An isoleucine sits near the start of a helix, its greasy side chain surrounded by a neighborhood rich in arginine and lysine. This is the site on our target, the ribosomal protein L7/L12 C-terminal domain-containing protein from Kytococcus. The binder is an 87-residue minibinder that meets it with two helices and the loop between them.

Target sequence: MGIANFLGLTGGVDTEREVVRLRRRVATLEAQVAELARATGADLRFVAPEPAVSDEVRQLALSGRQIAAIKLHREQTGAGLAEAKQHVDEVVDGRA

Starting binder: SEAERERRYARAVLRGLRRQMSKWLSIALRDAEPMNSAEKRENFRDARELLRQLKKEVIAFNPSVEKSANAILKEFEAIINKLIAAA

Structure prediction before any mutation:
């Protein structure tokens, strides 16, 4: 999915089926986490999701230094280029 | 035929690669607008390295495109090298 989608090669029915499969997997995992939280007494509201990018990467992306943000994110995480660009794009678009 | 389908897929991969390299170049140009000369050179050198890495990832994804992907990178490197020289 990563690089093929990045190159624009994954349109159509197979992509839609993968989204449905992933949504079901996420729903199952969410149910399992909720059950574990009930069993342990954990309060899920205090479990913050880990940020996709560091504060430094975020500041670079938002200040118009997208190339530097992508480079730094890859250095910090070892992510592939498609993934790193996606994470930085999400920050710029206000989705992360 | 299977061979024809494989060639058609490889052409789509290369179109995707060219599209992405064009987008990255556009981003690098936009980022550079307020920069001084030293910052511009660093920015464009970083962009050039990211394009090299993108080419490698695309070749790993579809090895049959290696020769063409190398040629596409050389086109974009030539542009970036002129931008570095002019910075």
């Amino acid at each position: 999915m990563g690089i093929a989608n990045f190159l624009g090669l994954t349109g159509g029915v197979d992509t839609e089926r993968e989204v449905v499969r992933l949504r079901r997997r996420v729903a199952t995992l969410e149910a399992q986490v909720a059950e574990l939280a009930r069993a342990t007494g954990a309060d899920l509201r205090f479990v913050a999701p880990e940020p996709a990018v560091s504060d430094e990467v975020r500041q670079l992306a938002l200040s118009g230094r997208q190339i530097a943000a992508i480079k730094l994110h890859r250095e910090q995480t070892g992510a592939g280029l498609a993934e790193a660009k996606q994470h930085v794009d999400e920050v710029v678009d206000g989705r992360a | 035929s299977e061979a024809e389908r494989e060639r058609r897929y490889a052409r789509a991969v290369l179109r995707g690669l060219r599209r992405q390299m064009s987008k990255w170049l556009s981003i690098a140009l936009r980022d550079a607008e307020p920069m001084n000369s030293a910052e511009k050179r660093e920015n464009f050198r970083d962009a050039r390295e990211l394009l090299r890495q993108l080419k490698k990832e695309v070749i790993a994804f579809n090895p049959s495109v290696e020769k063409s992907a190398n040629a596409i990178l050389k086109e974009f490197e030539a542009i970036i090298n002129k931008l570095i020289a002019a910075a």

Every structure and binding change below is a computational prediction, not an observation. Each variant is built on the best design so far, the baseline, and compared with it. Swaps are always in the binder.

## Positions 24 and 50

Problem: What does W24I/L50D, one swap in each helix, do to the starting design?

Solution: It comes out far behind in the prediction. Binder Trp24 lies against target Phe6, Ile70, Leu81 and Lys85, while binder Leu50 covers target Ile67 and Ile70. The variant cannot be placed reliably. Burying a charge among isoleucines is a plausible cause, though the swaps are not separated.

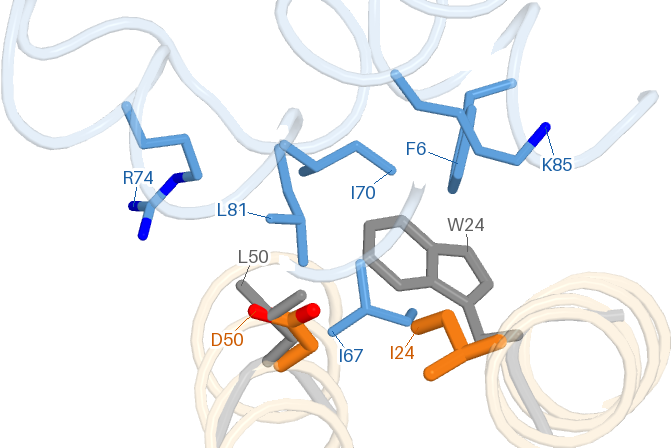
W24I/L50D overlaid on the baseline pose, with old side chains gray, new ones orange and target residues, including Ile67, Ile70 and Leu81, blue. Each close-up shows one of several predicted models, with close polar atoms joined by dashes; only those that persist from model to model count as bonds in the text.

## Proline at 31

Problem: How does D31P fare, near the end of the first helix?

Solution: The prediction puts it far behind. Binder Asp31 rests against target Arg65 and Gln66 and hydrogen-bonds to the backbone of Gln66 and Ile67. Proline cannot make those side-chain bonds and may distort the helix, which could explain why no dependable pose emerges.

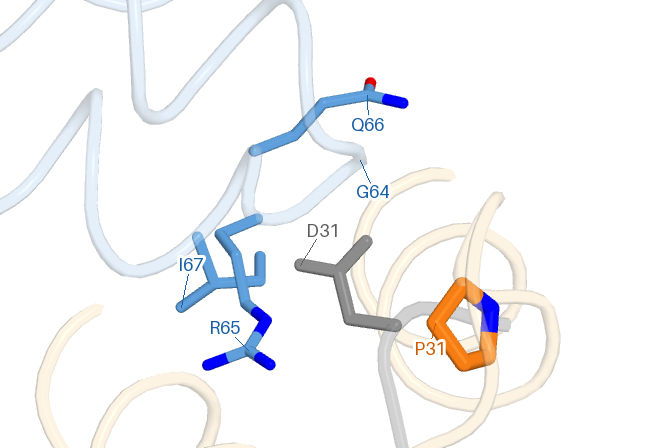
D31P beside target Gly64, Arg65, Gln66 and Ile67.

## Positions 20 and 30

Problem: What follows from Q20L/R30E in the first helix?

Solution: This variant comes out behind in the prediction. Binder Leu20 touches target Phe6 and Leu7 but lacks glutamine's hydrogen bond to the Phe6 backbone, which binder Arg19 picks up. Binder Glu30 only grazes target Gln66, where arginine made a hydrogen bond. Either swap could be responsible.

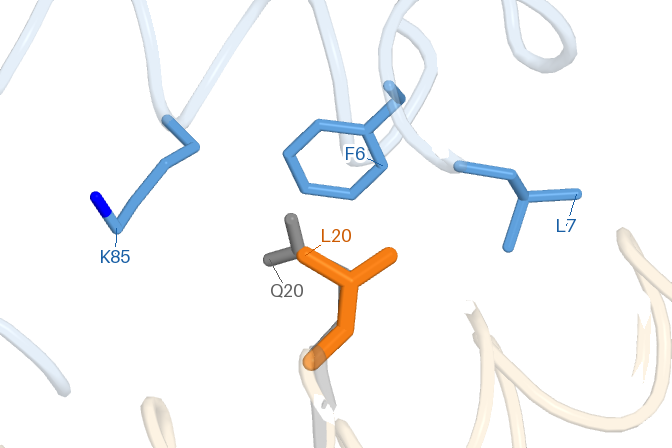
Q20L with target Phe6, Leu7 and Lys85.

## Positions 17 and 46

Problem: Where does L17I/D46L land?

Solution: Far behind in the prediction. Binder position 17 hardly reaches target Leu7 either way. In the second helix, binder Leu46 contacts target Ala68 and Lys71 but gives up aspartate's salt bridge to that lysine. The extra packing probably cannot repay the lost charge pair.

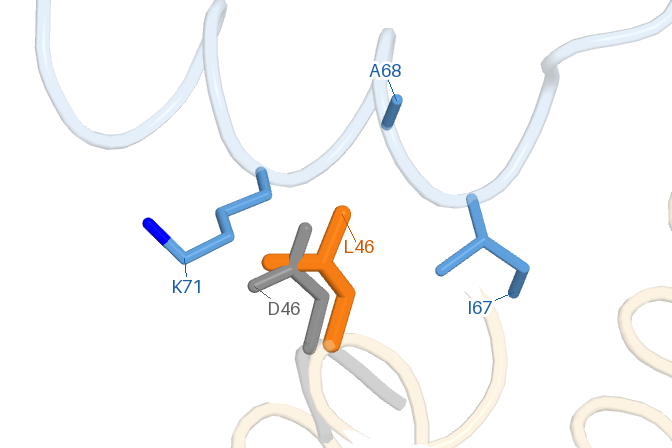
D46L near target Ile67, Ala68 and Lys71.

## Positions 54 and 57

Problem: How does the second helix take L54I/E57D?

Solution: The pair comes out far behind in the prediction. Binder Ile54 keeps leucine's contacts with target Phe6 and Leu81. Binder Glu57 forms a salt bridge with target Arg74 and a hydrogen bond to the Leu81 backbone, and Asp57 makes neither. The charge is the same, so reach is the likely issue: aspartate is one carbon shorter.

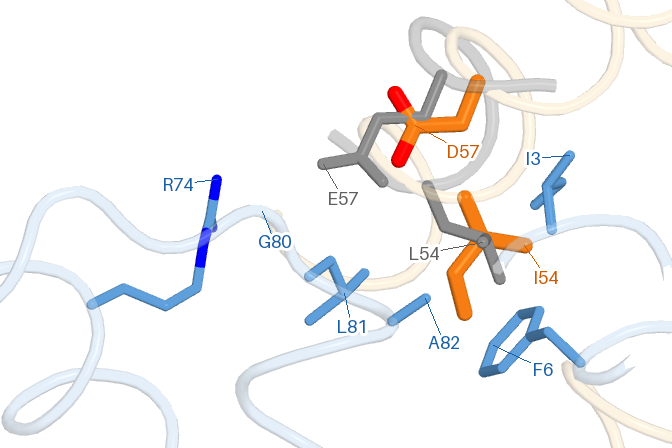
L54I/E57D with target Phe6, Arg74, Gly80 and Leu81.

## Positions 19 and 57

Problem: What is the effect of R19K/E57M?

Solution: In the prediction, it comes out behind. Binder Lys19 drops arginine's hydrogen bond to the target Leu7 backbone. Binder Met57 touches target Ile3 instead of Arg74 and Leu81. Length without a carboxylate seems insufficient, although both swaps remove polar contacts.

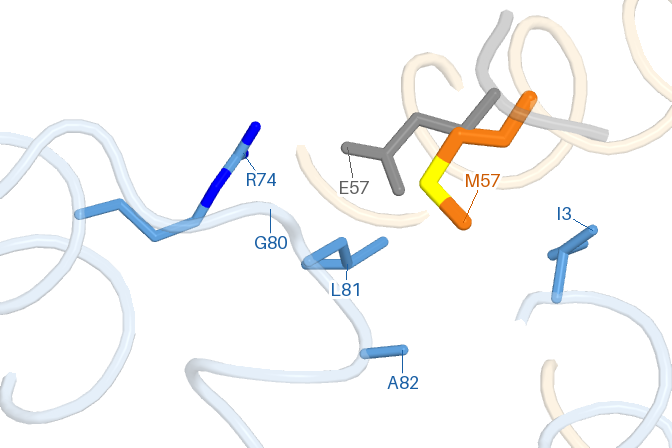
E57M among target Ile3, Arg74, Gly80 and Leu81.

## Positions 23 and 61

Problem: What happens with K23Q/F61K, one swap per helix?

Solution: It comes out ahead in the prediction and becomes the baseline. Binder Phe61 nestles among target Ile3, Ala4, Leu7 and Leu9, whereas Lys61 has no lasting partner, and neither does either residue at 23. Binder Tyr9, Arg19 and Gln20 also lose contacts with that N-terminal stretch. These losses do not explain the gain, but they suggest the stretch is dispensable.

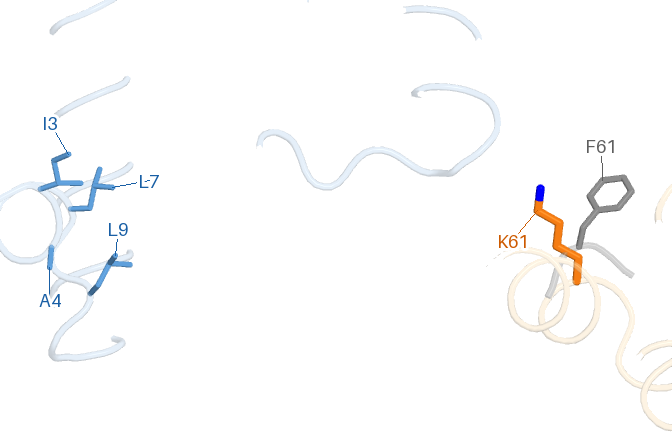
F61K with target Ile3, Ala4, Leu7 and Leu9.

## Positions 31 and 53

Problem: How does D31M/Q53W compare with the new baseline?

Solution: It comes out far behind in the prediction, with no trustworthy pose. Binder Asp31 bonds to the target backbone and binder Gln53 to target Arg74, and both give way to larger, mostly nonpolar side chains. Lost hydrogen bonds or added bulk could be to blame.

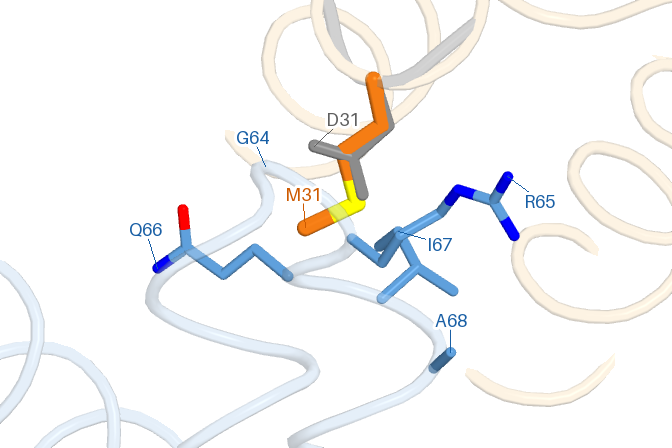
D31M overlaid on the baseline pose near target Arg65, Gln66 and Ile67.

## Positions 39 and 46

Problem: What does E39L/D46E do in the second helix?

Solution: The variant falls behind in the prediction. Binder Glu46 preserves the salt bridge to target Lys71. Binder Leu39 loses glutamate's bridge to target Arg65, and binder Met35 slips off that arginine too. The contacts point toward position 39, without clearing Glu46.

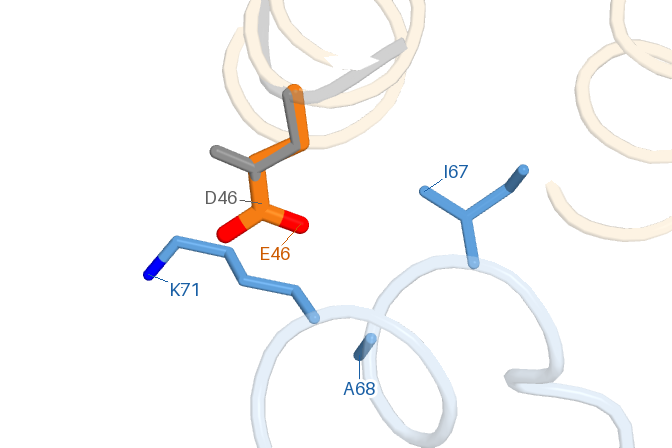
D46E beside target Ile67, Ala68 and Lys71.

## Asparagine at 31

Problem: D31N keeps the shape and removes the charge. What results?

Solution: It comes out far behind in the prediction. Binder Asn31 merely brushes target Gly64, Gln66 and Ile67, without aspartate's backbone bonds, and binder Ala28, Arg30 and Met35 lose contacts as well. Backbone NH groups at the start of a helix welcome a negative charge, which is probably why aspartate suits this spot.

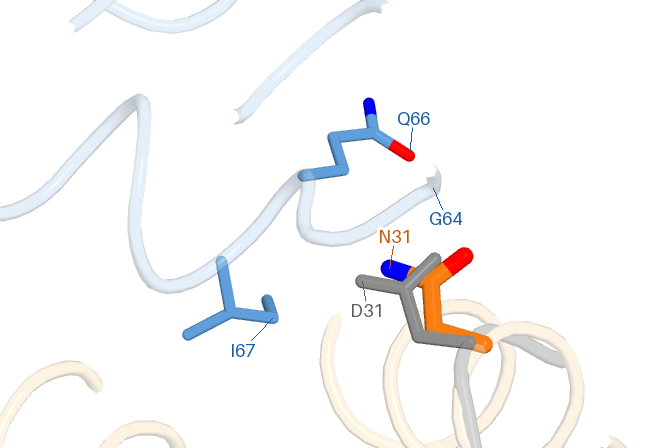
D31N near target Gly64, Gln66 and Ile67, with the old binder overlaid on the new pose.

## Positions 46 and 54

Problem: How does D46E/L54A turn out?

Solution: The prediction leaves it far behind. Binder Glu46 again pairs with target Lys71, but binder Ala54 scarcely reaches target Leu81, which leucine packs against. Target Ile67 also exchanges binder Trp24 for Ala47. Since the earlier D46E variant suffers less, the lost bulk at 54 is a reasonable suspect.

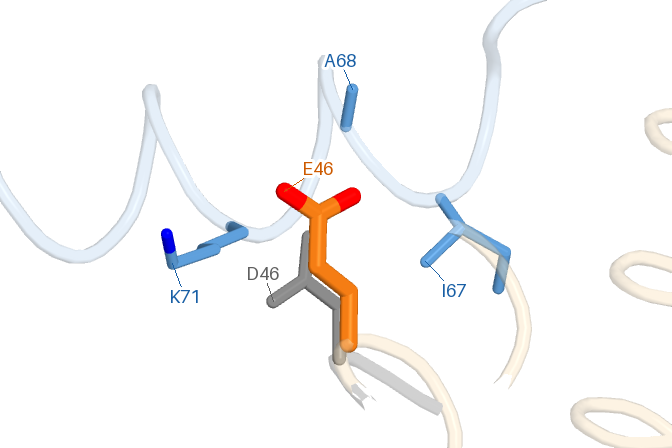
D46E with target Ile67, Ala68 and Lys71.

## Serine at 39, tyrosine at 46

Problem: What comes of E39S/D46Y?

Solution: This pair comes out far behind in the prediction. Binder Ser39 lets go of target Arg65, and binder Tyr46 leans on target Lys71 without balancing its charge. Two salt bridges vanish together, which likely matters on such a positive surface.

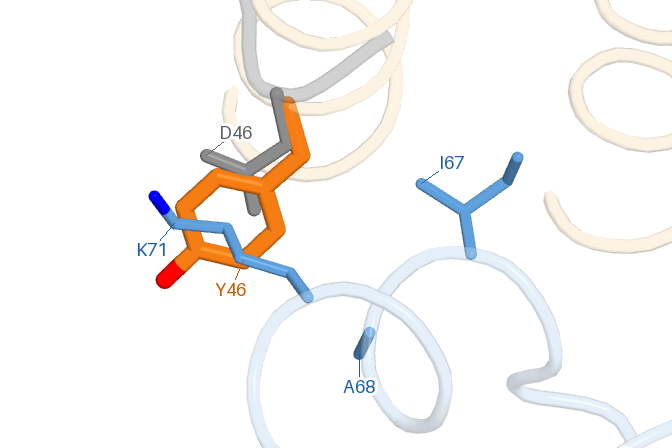
D46Y near target Ile67, Ala68 and Lys71.

## Positions 35 and 57

Problem: M35F/E57G changes the loop and the second helix. Where does it stand?

Solution: Far behind in the prediction, and its placement is uncertain. In the baseline, binder Met35 touches target Arg65, while binder Glu57 holds target Arg74 and the Leu81 backbone. Glycine has no side chain for that job and tends to loosen helices, though phenylalanine may contribute too.

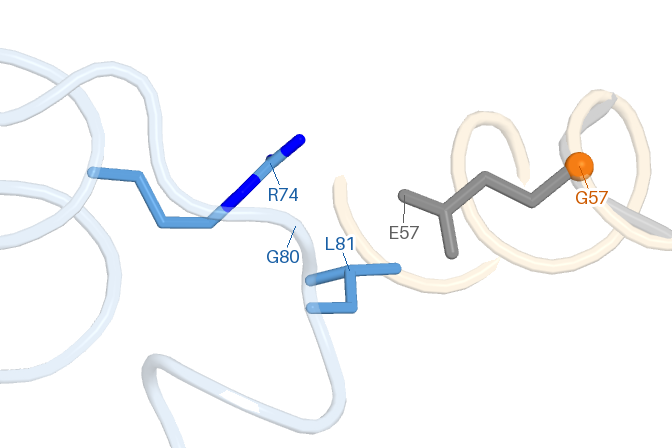
E57G overlaid on the baseline pose beside target Arg74, Gly80 and Leu81.

## Alanine at 20

Problem: What does Q20A do by itself?

Solution: It comes out behind in the prediction. Neither glutamine nor alanine at this first-helix position keeps a stable hold on the target in this background, so the contacts offer no explanation.

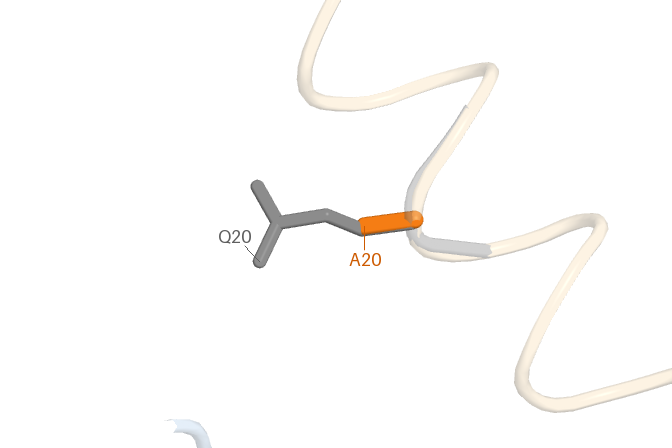
Q20A with the old binder overlaid on the new pose and no target residue near enough to draw.

## Positions 28 and 31

Problem: How does the first helix respond to A28F/D31E?

Solution: In the prediction, the variant comes out far behind and finds no convincing pose. Binder Ala28 sits against target Ile67, where phenylalanine may not fit. Binder Glu31 keeps the charge but might overshoot the backbone groups that aspartate reaches. The two effects cannot be told apart here.

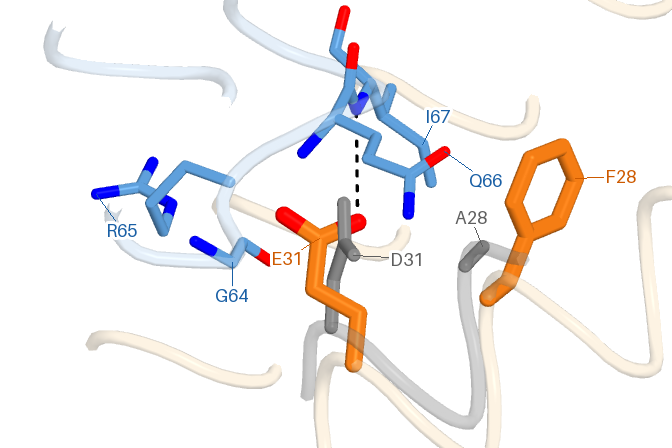
A28F/D31E with target Gly64, Arg65, Gln66 and Ile67.

## Leucine at 24

Problem: What does W24L do in the first helix?

Solution: It comes out ahead in the prediction and joins the baseline. Binder Trp24 presses on target Ile67, Ile70, Leu81 and Lys85, which leucine only skims. Binder Ala47, Leu50 and Glu57 gain contacts with target Ile67, Ile70 and Gly80 respectively, while binder Glu39 loses its bridge to target Arg65. A smaller side chain may let the second helix settle closer.

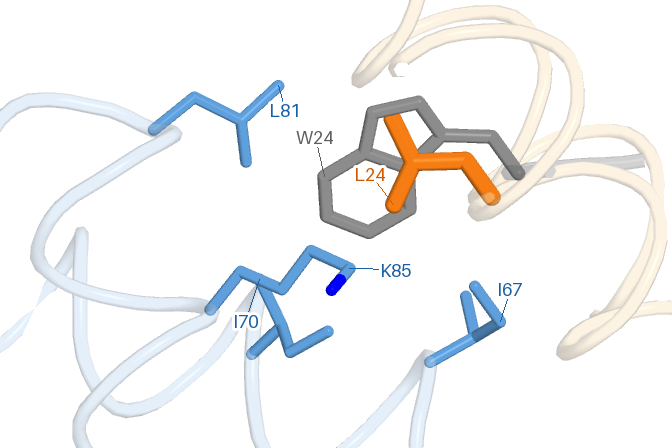
W24L among target Ile67, Ile70, Leu81 and Lys85.

## Asparagine at 31 alongside Leu24

Problem: With binder Leu24 in place, how does D31N fare?

Solution: It comes out behind in the prediction, by less than before. Binder Asn31 now hydrogen-bonds to the backbone of target Gly64 and Gln66 but misses Ile67, and binder Glu57 loses its packing against target Leu81. The amide appears to be only a partial substitute.

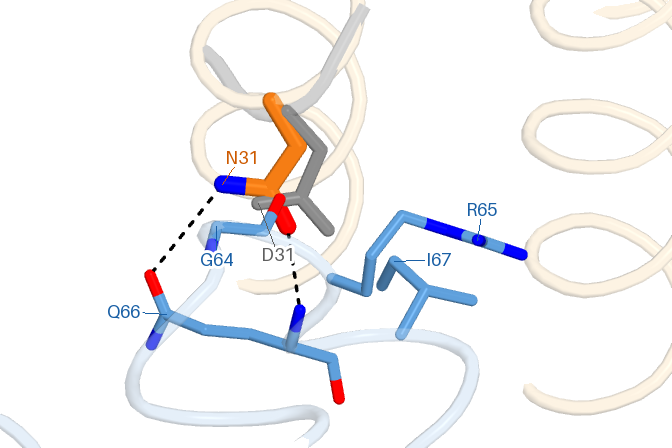
D31N near target Gly64, Arg65, Gln66 and Ile67, with the old binder overlaid on the new pose.

## What this target wants

The best design carries K23Q/W24L/F61K. It comes out far ahead of the start in the prediction, with a confidently modelled interface.

Final binder: SEAERERRYARAVLRGLRRQMSQLLSIALRDAEPMNSAEKRENFRDARELLRQLKKEVIAKNPSVEKSANAILKEFEAIINKLIAAA

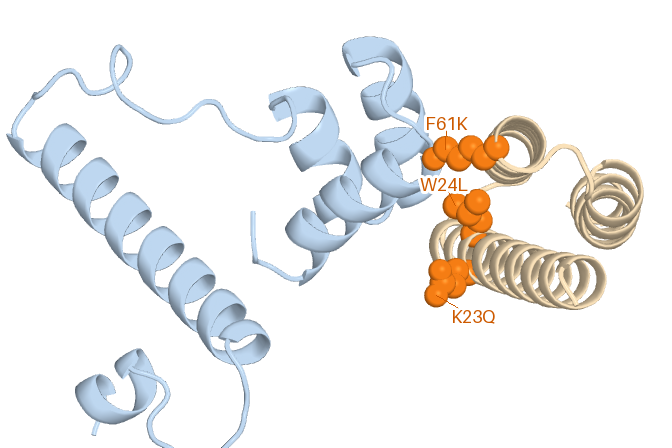
The whole final complex, with the target pale blue, the binder pale orange and side chains that differ from the start as orange spheres.

The predictions favor well-placed acids around a hydrophobic center. The clearest case is binder Asp31, which bonds to the backbone of target Gln66 and Ile67, and where even asparagine falls short. Binder Asp46 pairs with target Lys71, and binder Glu57 reaches both target Arg74 and the Leu81 backbone. Every variant that changes either one comes out behind, though always with a second swap present.

In the center, the predictions favor modest aliphatic side chains. Binder Ile27, Ala28, Ala47 and Leu50 surround target Ile67, while binder Leu50 and Leu54 cover target Leu81. At binder position 24, leucine is preferred to tryptophan. Around the rim, binder Gln23, Met35 and Gln53 rest against target Lys85, Arg65 and Arg74 respectively.

The modelled results argue against neutralizing or resizing the three central acids and, more tentatively, against charge at 50, bulk at 28 or alanine at 54. They also discourage collecting contacts for their own sake: both predicted gains involve giving up a well-packed aromatic side chain, and the best design does without a grip on the target's N-terminal stretch.